Student: One arginine catches the eye on this target, the DUF5611 domain-containing protein from Thermoplasmatales. It sits in a surface loop between a tyrosine and a glutamate, long and positively charged. The binder is an antibody Fv, with each chain numbered straight through from its first residue. Every binding outcome discussed here is a computational prediction, not an experimental measurement, and the structures are modelled too.
Target sequence: MVRDYPVKRNFKTDLETLLSKCRTYDPEANARDGHIFMSVPGLKRIEIYAEGKKIFVTTETDTGYREPEKTVKIYNALIEDLTGYSAKERKKMLTK
Starting antibody, heavy and light chains: VH: EVKLVESGGGLVQPGGSLRLSCATSGFTFSSYHMAWVRQPPGKALEWLAFIRNSGNGYTTDYSASVKGRFTISRDNSQSILYLQMNTLRAEDSATYYCARYPTSINKEAYWGQGTLVTVSA VL: QVLMTQTPLSLPVSLGDQASISCRSSQSLEFLEFDDFLEWYLQKPGQSPKLLIYKAINRASGVPDRFSGSGSGTDFTLKISRVEAEDLGVYYCFQTLYPPSTFGGGTKLEIK

The two are predicted to dock like this:
């Protein structure tokens, strides 16, 4: 499943900018064919790409990881850094 | 075809020990988290113990009801899951199931047929 | 440890009835803003449990479409649109997000 996230007007969505931010969470993050591939504790795989003022994200969960609450915090921080919207702001957008 | 077959159940006195085995086939054993679940007669299912796959370093978790008394382990070369049960009590009497732990993308769950443990004086 | 509360404990029905089973968790099972790691199982007498629903809403392989899961966060429901004899048994909800994983107390679906 692919989740799309809107990006704030003052945030850049070019591959180099996104990859630089991703590498603060996973130094091994890399890009291939315009898509970023990375992992964090609790997520075996995160794939990210941009089209227009949206980013598109696919994840594969490590079901059984010991600290899923830590994973949620890391993921929310990542998406906020990429988009400029907090998890609370994004949840409000999805429920409208 | 994925198969899970438990063995080693039986009658044991309180304070005794048993070792359960779960022979597995039809999948790459070391790639999956594995679990033990029990069900006392006429009662609800109770998750007991969990051992993670190779990617998670084979770490373990236990329910509070068995922590310190039961040990889950795996033999990845033979594809066998174990449950060492020590200091058994009457309330440990149950059918014990071996299970391959679900993944986030797996549409199927796999359980063995169960093995009965009876703890009685 | 996440507490899972099922209601009702027993659900008597006639064949062809609609049935509804509730499961409530002590913590949200929503993960990453779109998936809820809640499963539903059916255990028929003398059998191992069989998966019906994964991620709260998705039917497992071979499960008839009369079974549907709904809910999110802490409140989940399993519905059976037309109960058949093969549906009788005990239904369990099960959370897979927070170790140790935990089952609900079960709901026995039985004939009136």
């Amino acid at each position: 499943m692919v989740r799309d996230y809107p990006v704030k007007r003052n945030f850049k969505t070019d591959l180099e900018t996104l990859l630089s931010k991703c590498r603060t969470y996973d130094p091994e993050a890399n890009a291939r064919d315009g898509h970023i591939f990375m992992s964090v504790p609790g997520l075996k795989r995160i794939e990210i790409y941009a089209e227009g003022k949206k980013i598109f994200v696919t994840t594969e969960t490590d079901t059984g990881y010991r600290e899923p609450e830590k994973t949620v915090k890391i993921y929310n921080a990542l998406i906020e850094d990429l988009t400029g919207y907090s998890a609370k702001e994004r949840k409000k957008m999805l429920t409208k | 075809e994925v198969k899970l077959v438990e063995s080693g159940g039986g009658l044991v006195q309180p304070g005794g020990s048993l070792r359960l085995s779960c022979a597995t086939s039809g999948f790459t054993f070391s790639s999956y988290h594995m679990a033990w679940v029990r069900q006392p007669p006429g009662k609800a299912l109770e998750w007991l113990a969990f051992i993670r796959n190779s990617g998670n370093g084979y770490t373990t978790d236990y329910s509070a009801s068995v922590k310190g008394r039961f040990t889950i382990s795996r033999d990845n070369s033979q594809s066998i899951l174990y449950l060492q049960m020590n200091t058994l009590r009457a309330e440990d009497s149950a059918t014990y199931y071996c299970a391959r732990y679900p993944t986030s993308i797996n549409k199927e769950a796999y359980w063995g047929q169960g093995t009965l443990v009876t703890v009685s004086a | 440890q996440v507490l899972m509360t099922q209601t009702p404990l027993s659900l008597p029905v006639s064949l062809g009835d609609q049935a509804s089973i509730s499961c409530r968790s002590s913590q949200s099972l929503e993960f990453l803003e779109f998936d809820d790691f809640l499963e539903w199982y059916l255990q028929k007498p003398g059998q191992s449990p069989k998966l019906l629903i994964y991620k709260a809403i998705n039917r497992a392989s071979g499960v008839p479409d009369r079974f549907s899961g709904s809910g999110s966060g802490t409140d989940f429901t399993l519905k059976i649109s037309r109960v058949e004899a093969e549906d009788l048994g005990v239904y369990y909800c099960f959370q897979t997000l927070y170790p140790p994983s935990t089952f609900g107390g079960g709901t026995k679906l039985e004939i009136k």
How does the template meet that arginine, target Arg66?

Tutor: In the modelled pose, heavy Arg52 lies along it despite the matching charge, and light Pro99 touches it too. Nearby, heavy His33 and Asn56 hydrogen-bond to target Asp62. Light CDR-L1 covers a separate, greasier area around target Leu43, Pro68 and Val72.

Student: Take the first variant: heavy Pro102→Leu and Ile105→Val in CDR-H3, with light Phe31→Leu in CDR-L1. How does it fare?

Tutor: It ranks far worse, so the template stays. Light Phe31 rests on target Thr61, Pro68, Thr71 and Val72, while the two heavy residues only graze Thr63 and Glu60. The variant has no reliable modelled pose, and the contacts don't show which mutation matters.

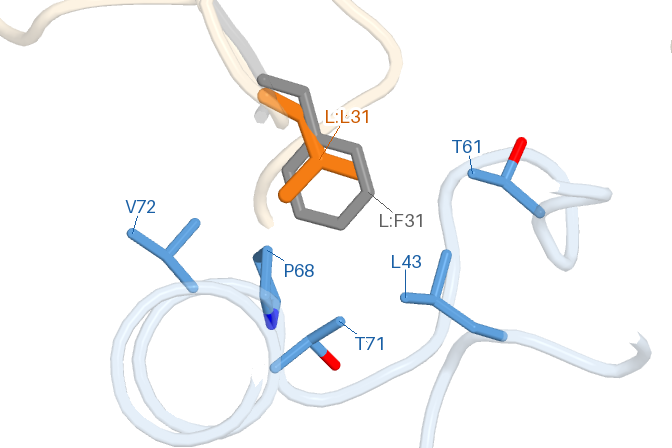
Light Phe31→Leu, old side chain gray and new one orange, with target Leu43, Thr61, Pro68, Thr71 and Val72 in blue. The close-ups each come from a single predicted structure, whose polar contacts are dashed; the text follows the consensus of the predictions, so the two can differ.

Student: Now three mutations within CDR-L1: light Glu33→Pro, Phe34→Gly and Phe37→Ile.

Tutor: This one ranks better, and all three mutations enter the template. Pro33 keeps the backbone hydrogen bond to target Arg3 but loses Glu33's bond to Tyr5. Gly34 gives up most of Phe34's contact with Met1 and Arg3, and Ile37 touches Thr61 more lightly than Phe37 did. Elsewhere, heavy Ser104 now hydrogen-bonds to target Glu60. The close contacts look thinner overall, so they don't explain the gain.

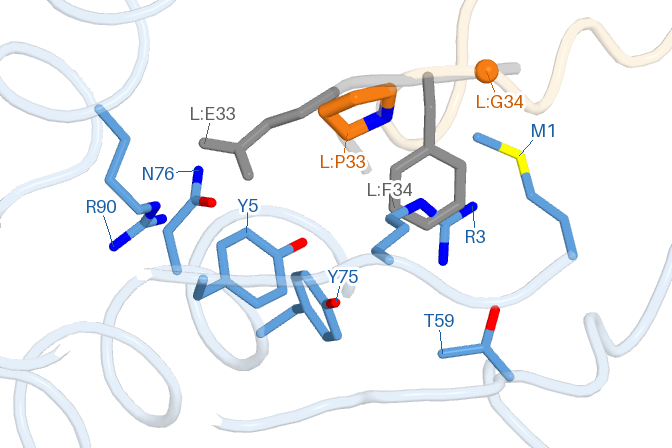
Light Phe34→Gly and Glu33→Pro, shown with target Met1, Arg3, Tyr5, Thr59, Tyr75, Asn76 and Arg90.

Student: What about heavy Ser104→Ile in CDR-H3, light Pro33→Met in CDR-L1 and light Lys55→Arg in CDR-L2?

Tutor: The trio is predicted to be strongly deleterious and is dropped. Ser104 bonds to target Glu60, Pro33 holds Arg3 through its backbone, and Lys55 sits at the edge of Thr61. No dependable pose replaces these. Isoleucine can't hydrogen-bond through its side chain, which may hurt beside Glu60, though the three mutations can't be separated.

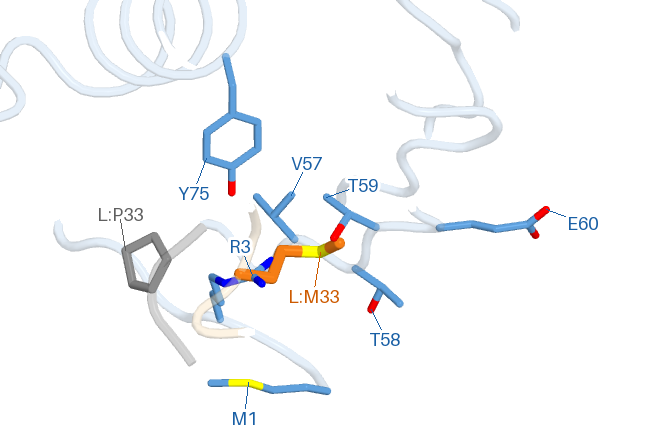
Light Pro33→Met, with the variant laid onto the earlier design's pose, near target Met1, Arg3, Val57, Thr58, Thr59, Glu60 and Tyr75.

Student: Next, heavy Asn56→Arg in CDR-H2 together with light Leu32→Val in CDR-L1.

Tutor: It is a far poorer predicted binder, and the template holds. Asn56 hydrogen-bonds to target Asp62; Leu32 nestles among Arg3, Leu43, Thr59 and Tyr75. The model can't place the variant convincingly. Valine is smaller than leucine and may fill that site less well, but the arginine could equally be at fault.

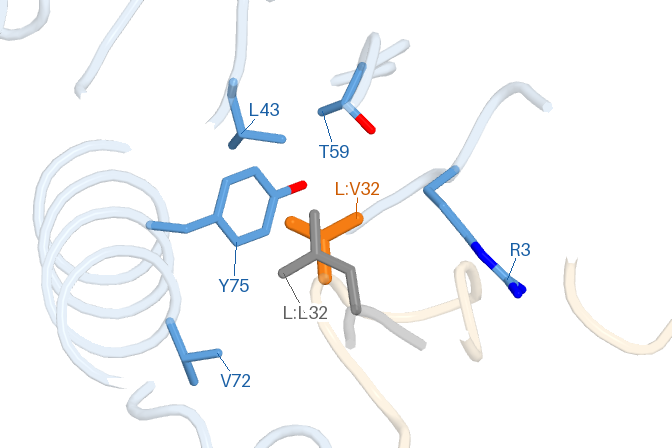
Light Leu32→Val, with target Arg3, Leu43, Thr59, Val72 and Tyr75 drawn.

Student: And a larger side chain there? Light Leu32→Trp comes with Tyr98→His and Pro99→Thr, both in CDR-L3.

Tutor: Again the ranking falls far below the template, which is kept. Tyr98 lies against target Pro68 and Glu69, and Pro99 just reaches Arg66; neither these contacts nor Leu32's survive in a credible pose. Tryptophan may simply be too bulky for leucine's place, but the CDR-L3 mutations cloud the verdict.

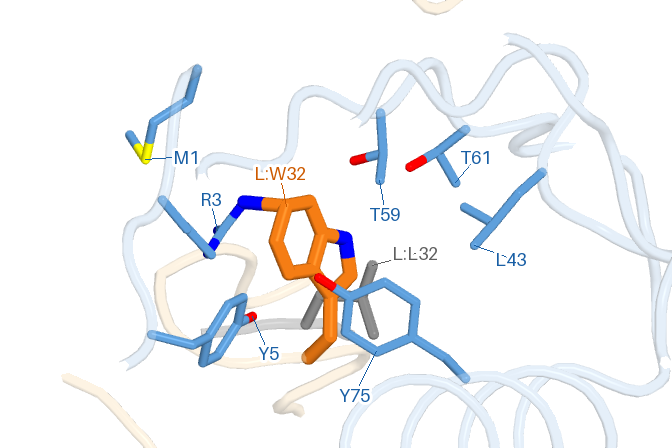
Light Leu32→Trp beside target Met1, Arg3, Tyr5, Leu43, Thr59, Thr61 and Tyr75.

Student: Consider light Leu32→Pro by itself.

Tutor: Predicted to be deleterious, by a wide margin, and not adopted. With a single mutation, the loss belongs to this position. Leucine's contacts with target Arg3, Leu43, Thr59 and Tyr75 have no trustworthy successor. Proline is still nonpolar, so its rigidity may be what the loop tolerates poorly.

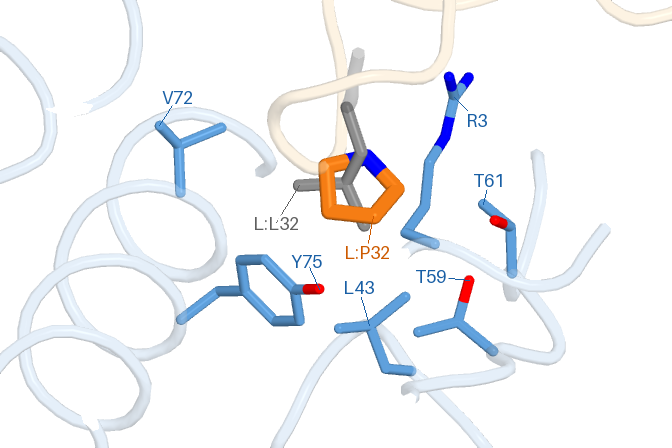
Light Leu32→Pro, with target Arg3, Leu43, Thr59, Thr61, Val72 and Tyr75.

Student: Heavy Ile105→Val and light Phe31→Leu return, this time without the heavy Pro102 mutation.

Tutor: The pair is predicted to be neutral, and the template is unchanged. Leu31 still rests on target Thr61, Pro68 and Thr71 but gives up Leu43 and Val72. Val105 skims Glu60 just as Ile105 did. Leucine is smaller than phenylalanine yet still nonpolar, which may be enough here. The template has changed since the first variant, so this doesn't prove that Pro102→Leu caused the earlier drop.

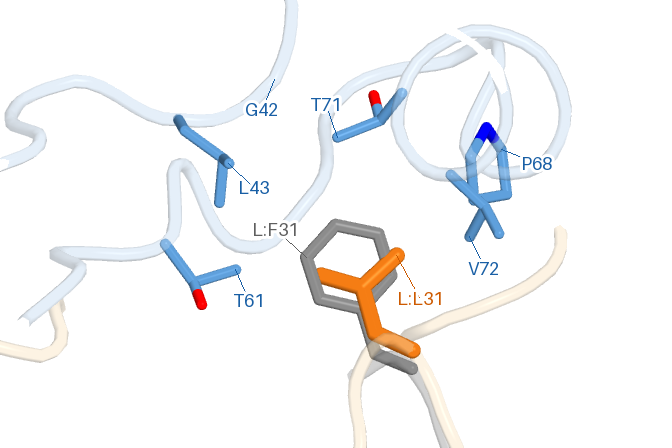
Light Phe31→Leu in the second template, with target Gly42, Leu43, Thr61, Pro68, Thr71 and Val72.

Student: How about heavy Asn56→Lys and Ser104→Met, plus light Asp35→Glu in CDR-L1?

Tutor: Far worse in rank, so none is retained. The template has Asn56 bonded to target Asp62, Ser104 to Glu60, and Asp35 in a salt bridge with Arg3. The variant's pose is too uncertain to read. Methionine lacks serine's hydroxyl, a plausible handicap near Glu60, but any of the three could be responsible.

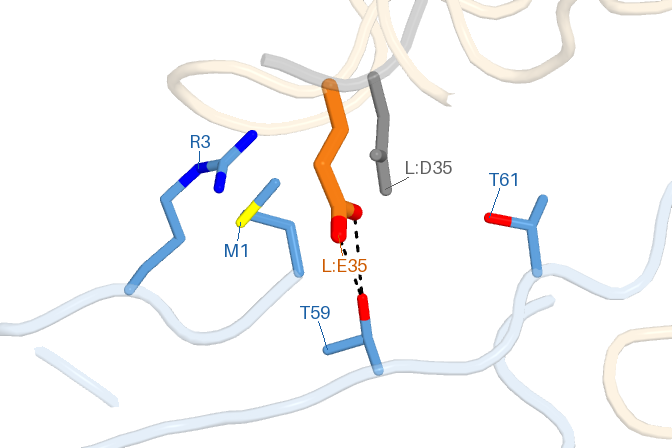
Light Asp35→Glu, shown with target Met1, Arg3, Thr59 and Thr61.

Student: Then light Leu32→Asp, Pro33→Val and Lys55→Tyr.

Tutor: This set makes a much poorer predicted binder, and the template stands. Leu32's packing, Pro33's backbone bond to target Arg3 and Lys55's slight touch on Thr61 all lack a believable replacement. A charged aspartate probably suits the space beside Leu43 badly, although the mutations arrive together.

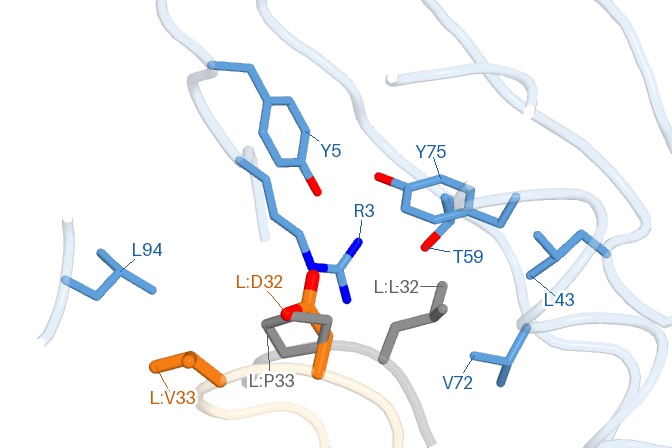
Light Leu32→Asp and Pro33→Val, laid onto the earlier design's pose, with target Arg3, Tyr5, Leu43, Thr59, Val72, Tyr75 and Leu94.

Student: Suppose heavy Ile105→Val and light Phe31→Leu are joined by light Pro100→Glu in CDR-L3.

Tutor: That ranks better, and all three join the template. Leu31 again covers target Thr61, Pro68 and Thr71, while Val105 has no lasting contact. Glu100 has none either, and nor did Pro100. Heavy His33 shifts its hydrogen bond from the backbone of Thr63 to that of Gly64, and heavy Phe50 now lies on Arg66. The first two mutations were neutral as a pair on this same template, so the gain depends on Glu100, alone or in combination. The contacts don't say how.

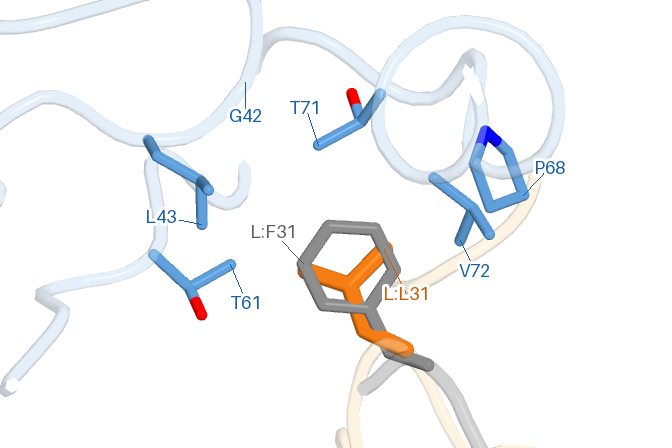
Light Phe31→Leu in the variant that also carries light Pro100→Glu, with target Gly42, Leu43, Thr61, Pro68, Thr71 and Val72.

Student: Next come heavy Asn56→Asp, light Leu32→Gly and light Pro99→Val.

Tutor: The prediction is strongly deleterious, and all three are set aside. Asn56 bonds to target Asp62, Leu32 fills its usual site, and Pro99 rests on Arg66, but the variant yields no firm pose. Asp56 would put a second negative charge near Asp62, so repulsion may contribute. Glycine's missing side chain is another suspect.

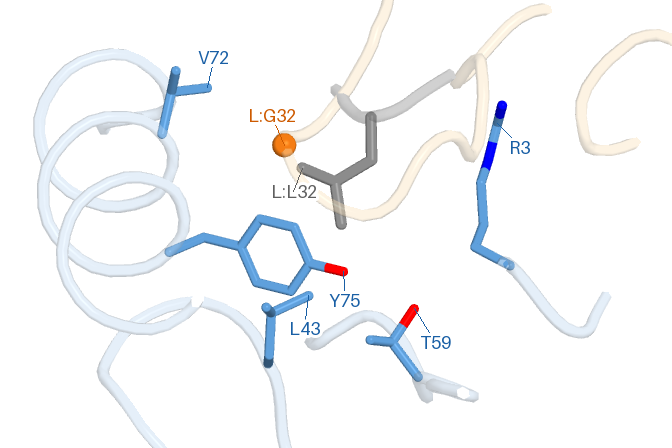
Light Leu32→Gly, with target Arg3, Leu43, Thr59, Val72 and Tyr75.

Student: Light Asp35→Gly, with Thr96→Pro and Tyr98→Met in CDR-L3?

Tutor: It ranks far worse and is rejected, though here there are contacts to compare. Asp35's salt bridge with target Arg3 and bond to Thr59 vanish with glycine. Pro96 keeps the backbone hydrogen bond to Arg66 but rests on Thr63 instead. Met98 still covers Pro68 yet loses Tyr98's backbone bond to Arg66. Losing several polar contacts at once may account for the drop, without singling out one mutation.

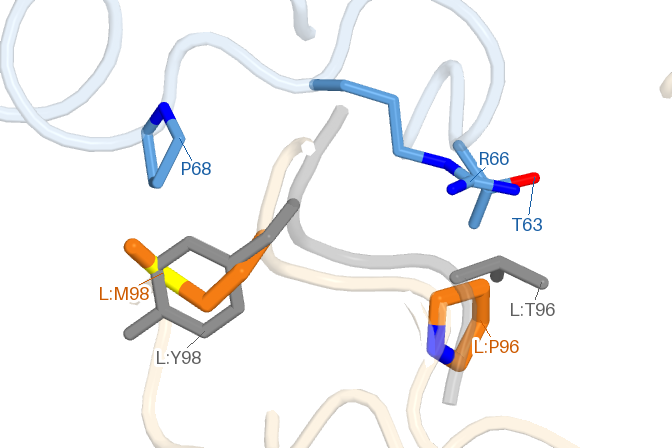
Light Thr96→Pro and Tyr98→Met around target Thr63, Arg66 and Pro68.

Student: What of light Leu31→Asn, Leu32→Met and Pro99→Trp?

Tutor: Much poorer as a predicted binder; the template is kept. Leu31 packs against target Thr61, Pro68 and Thr71, Leu32 against its four neighbors, and Pro99 against Arg66. None of this carries over to a pose worth trusting. Asparagine's polarity may suit Leu31's place poorly, but the other two mutations could matter as much.

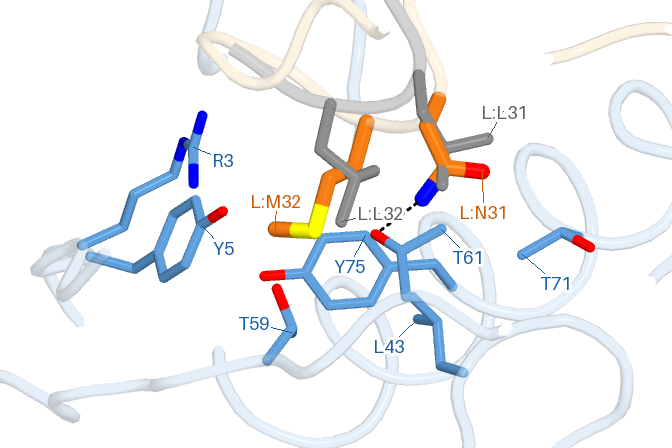
Light Leu32→Met and Leu31→Asn, with target Arg3, Tyr5, Leu43, Thr59, Thr61, Thr71 and Tyr75.

Student: Light Ile37→Phe alone puts the starting residue back in CDR-L1.

Tutor: It ranks better, and Phe37 goes into the template. Since it is the only mutation, the gain is its own. Both side chains lie on target Thr61; phenylalanine's larger aromatic face may cover it better. Around it, heavy His33 swaps its bond to Asp62 for one to Thr63, heavy Asn56 gains contact with Gly64, and light Asp35's salt bridge with Arg3 disappears. That bridge is evidently not essential to a better ranking.

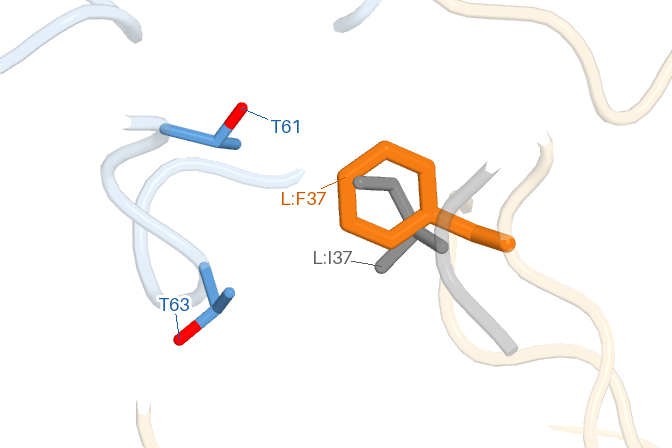
Light Ile37→Phe, with target Thr61 and Thr63.

Student: Heavy Ser104→Arg, light Leu31→Glu and light Asp35→Met?

Tutor: Predicted to be deleterious, and heavily so; the template remains. Ser104 bonds to target Glu60, Leu31 covers Thr61, Pro68 and Thr71, and Asp35 now only brushes Arg3 and Thr61. The new side chains have no clear positions. A charged glutamate is a likely misfit where Leu31 packs, though the mutations can't be told apart.

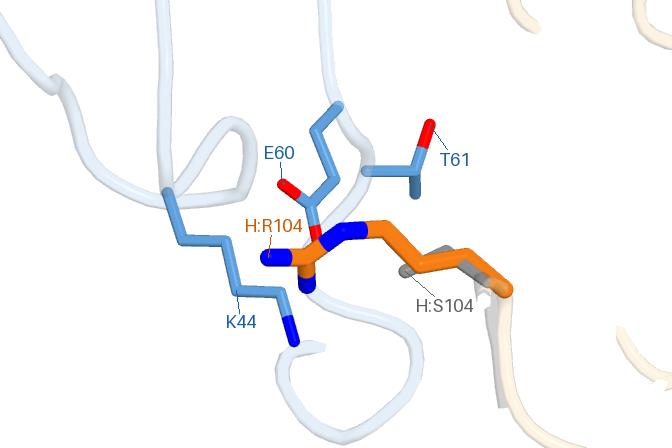
Heavy Ser104→Arg, laid onto the earlier design's pose, with target Lys44, Glu60 and Thr61.

Student: Heavy Pro102→Leu comes back, paired with light Pro99→Lys.

Tutor: The pair is a better predicted binder, and both mutations are carried forward. Position 102 has no steady contact before or after. At 99, proline's contact with target Arg66 gives way to lysine lying against Glu67, where opposite charges may help. Credit still belongs to the pair, since neither is tested alone.

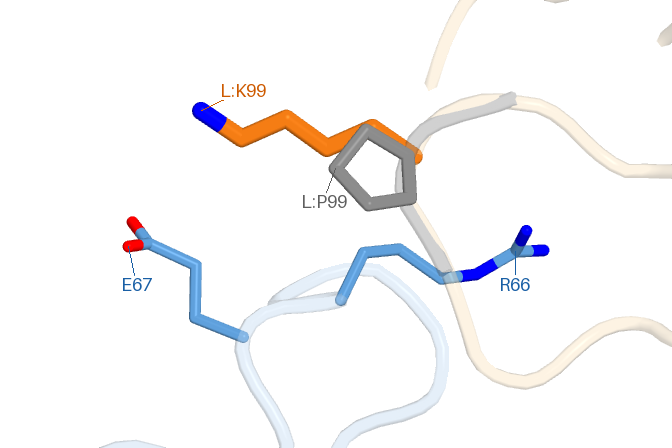
Light Pro99→Lys, with target Arg66 and Glu67.

Student: Which design stands highest, and what does it carry?

Tutor: This last one, predicted to rank far better than the start. It has heavy Pro102→Leu and Ile105→Val, and light Phe31→Leu, Glu33→Pro, Phe34→Gly, Pro99→Lys and Pro100→Glu, with light Phe37 as it began.
Final antibody, heavy and light chains: VH: EVKLVESGGGLVQPGGSLRLSCATSGFTFSSYHMAWVRQPPGKALEWLAFIRNSGNGYTTDYSASVKGRFTISRDNSQSILYLQMNTLRAEDSATYYCARYLTSVNKEAYWGQGTLVTVSA VL: QVLMTQTPLSLPVSLGDQASISCRSSQSLELLPGDDFLEWYLQKPGQSPKLLIYKAINRASGVPDRFSGSGSGTDFTLKISRVEAEDLGVYYCFQTLYKESTFGGGTKLEIK

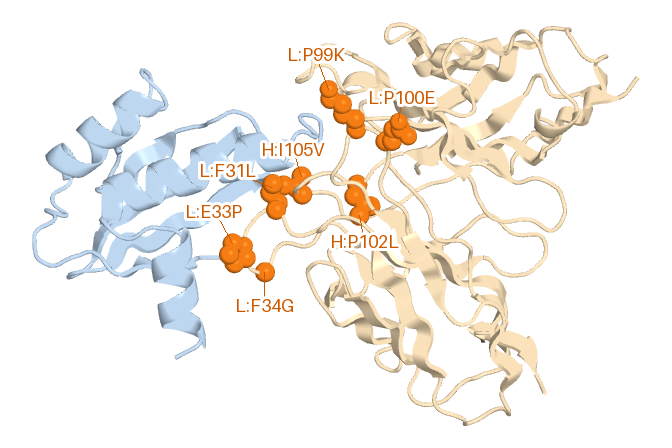
The whole final complex, target pale blue and binder pale orange, with side chains that differ from the start as orange spheres.

Student: So what does this target want from a binder?

Tutor: The predictions favor leucine at light 32, set among target Arg3, Leu43, Thr59 and Tyr75. Six replacements, small, large, rigid or charged, all rank far worse, though only proline is tested alone. Light 31 favors a nonpolar side chain, phenylalanine or leucine, over Thr61, Pro68 and Thr71; asparagine and glutamate appear only in failing groups. Light 37 favors phenylalanine over isoleucine, the clearest single gain.

On the heavy chain, the predictions favor keeping small, polar Ser104 by target Glu60 and neutral Asn56 by Asp62. Every substitute at either falls in a group that ranks far worse, so that advice is cautious. His33, Phe50 and Arg52, around Thr63, Gly64 and Arg66, are never varied and are best left alone.

In CDR-L3, Tyr98 on target Pro68 looks worth keeping, and a positive side chain at 99 seems to suit Glu67, though it is tested only in a pair. Avoid charge at light 31 or 32, and be wary of changing light Asp35, even though its salt bridge with Arg3 comes and goes.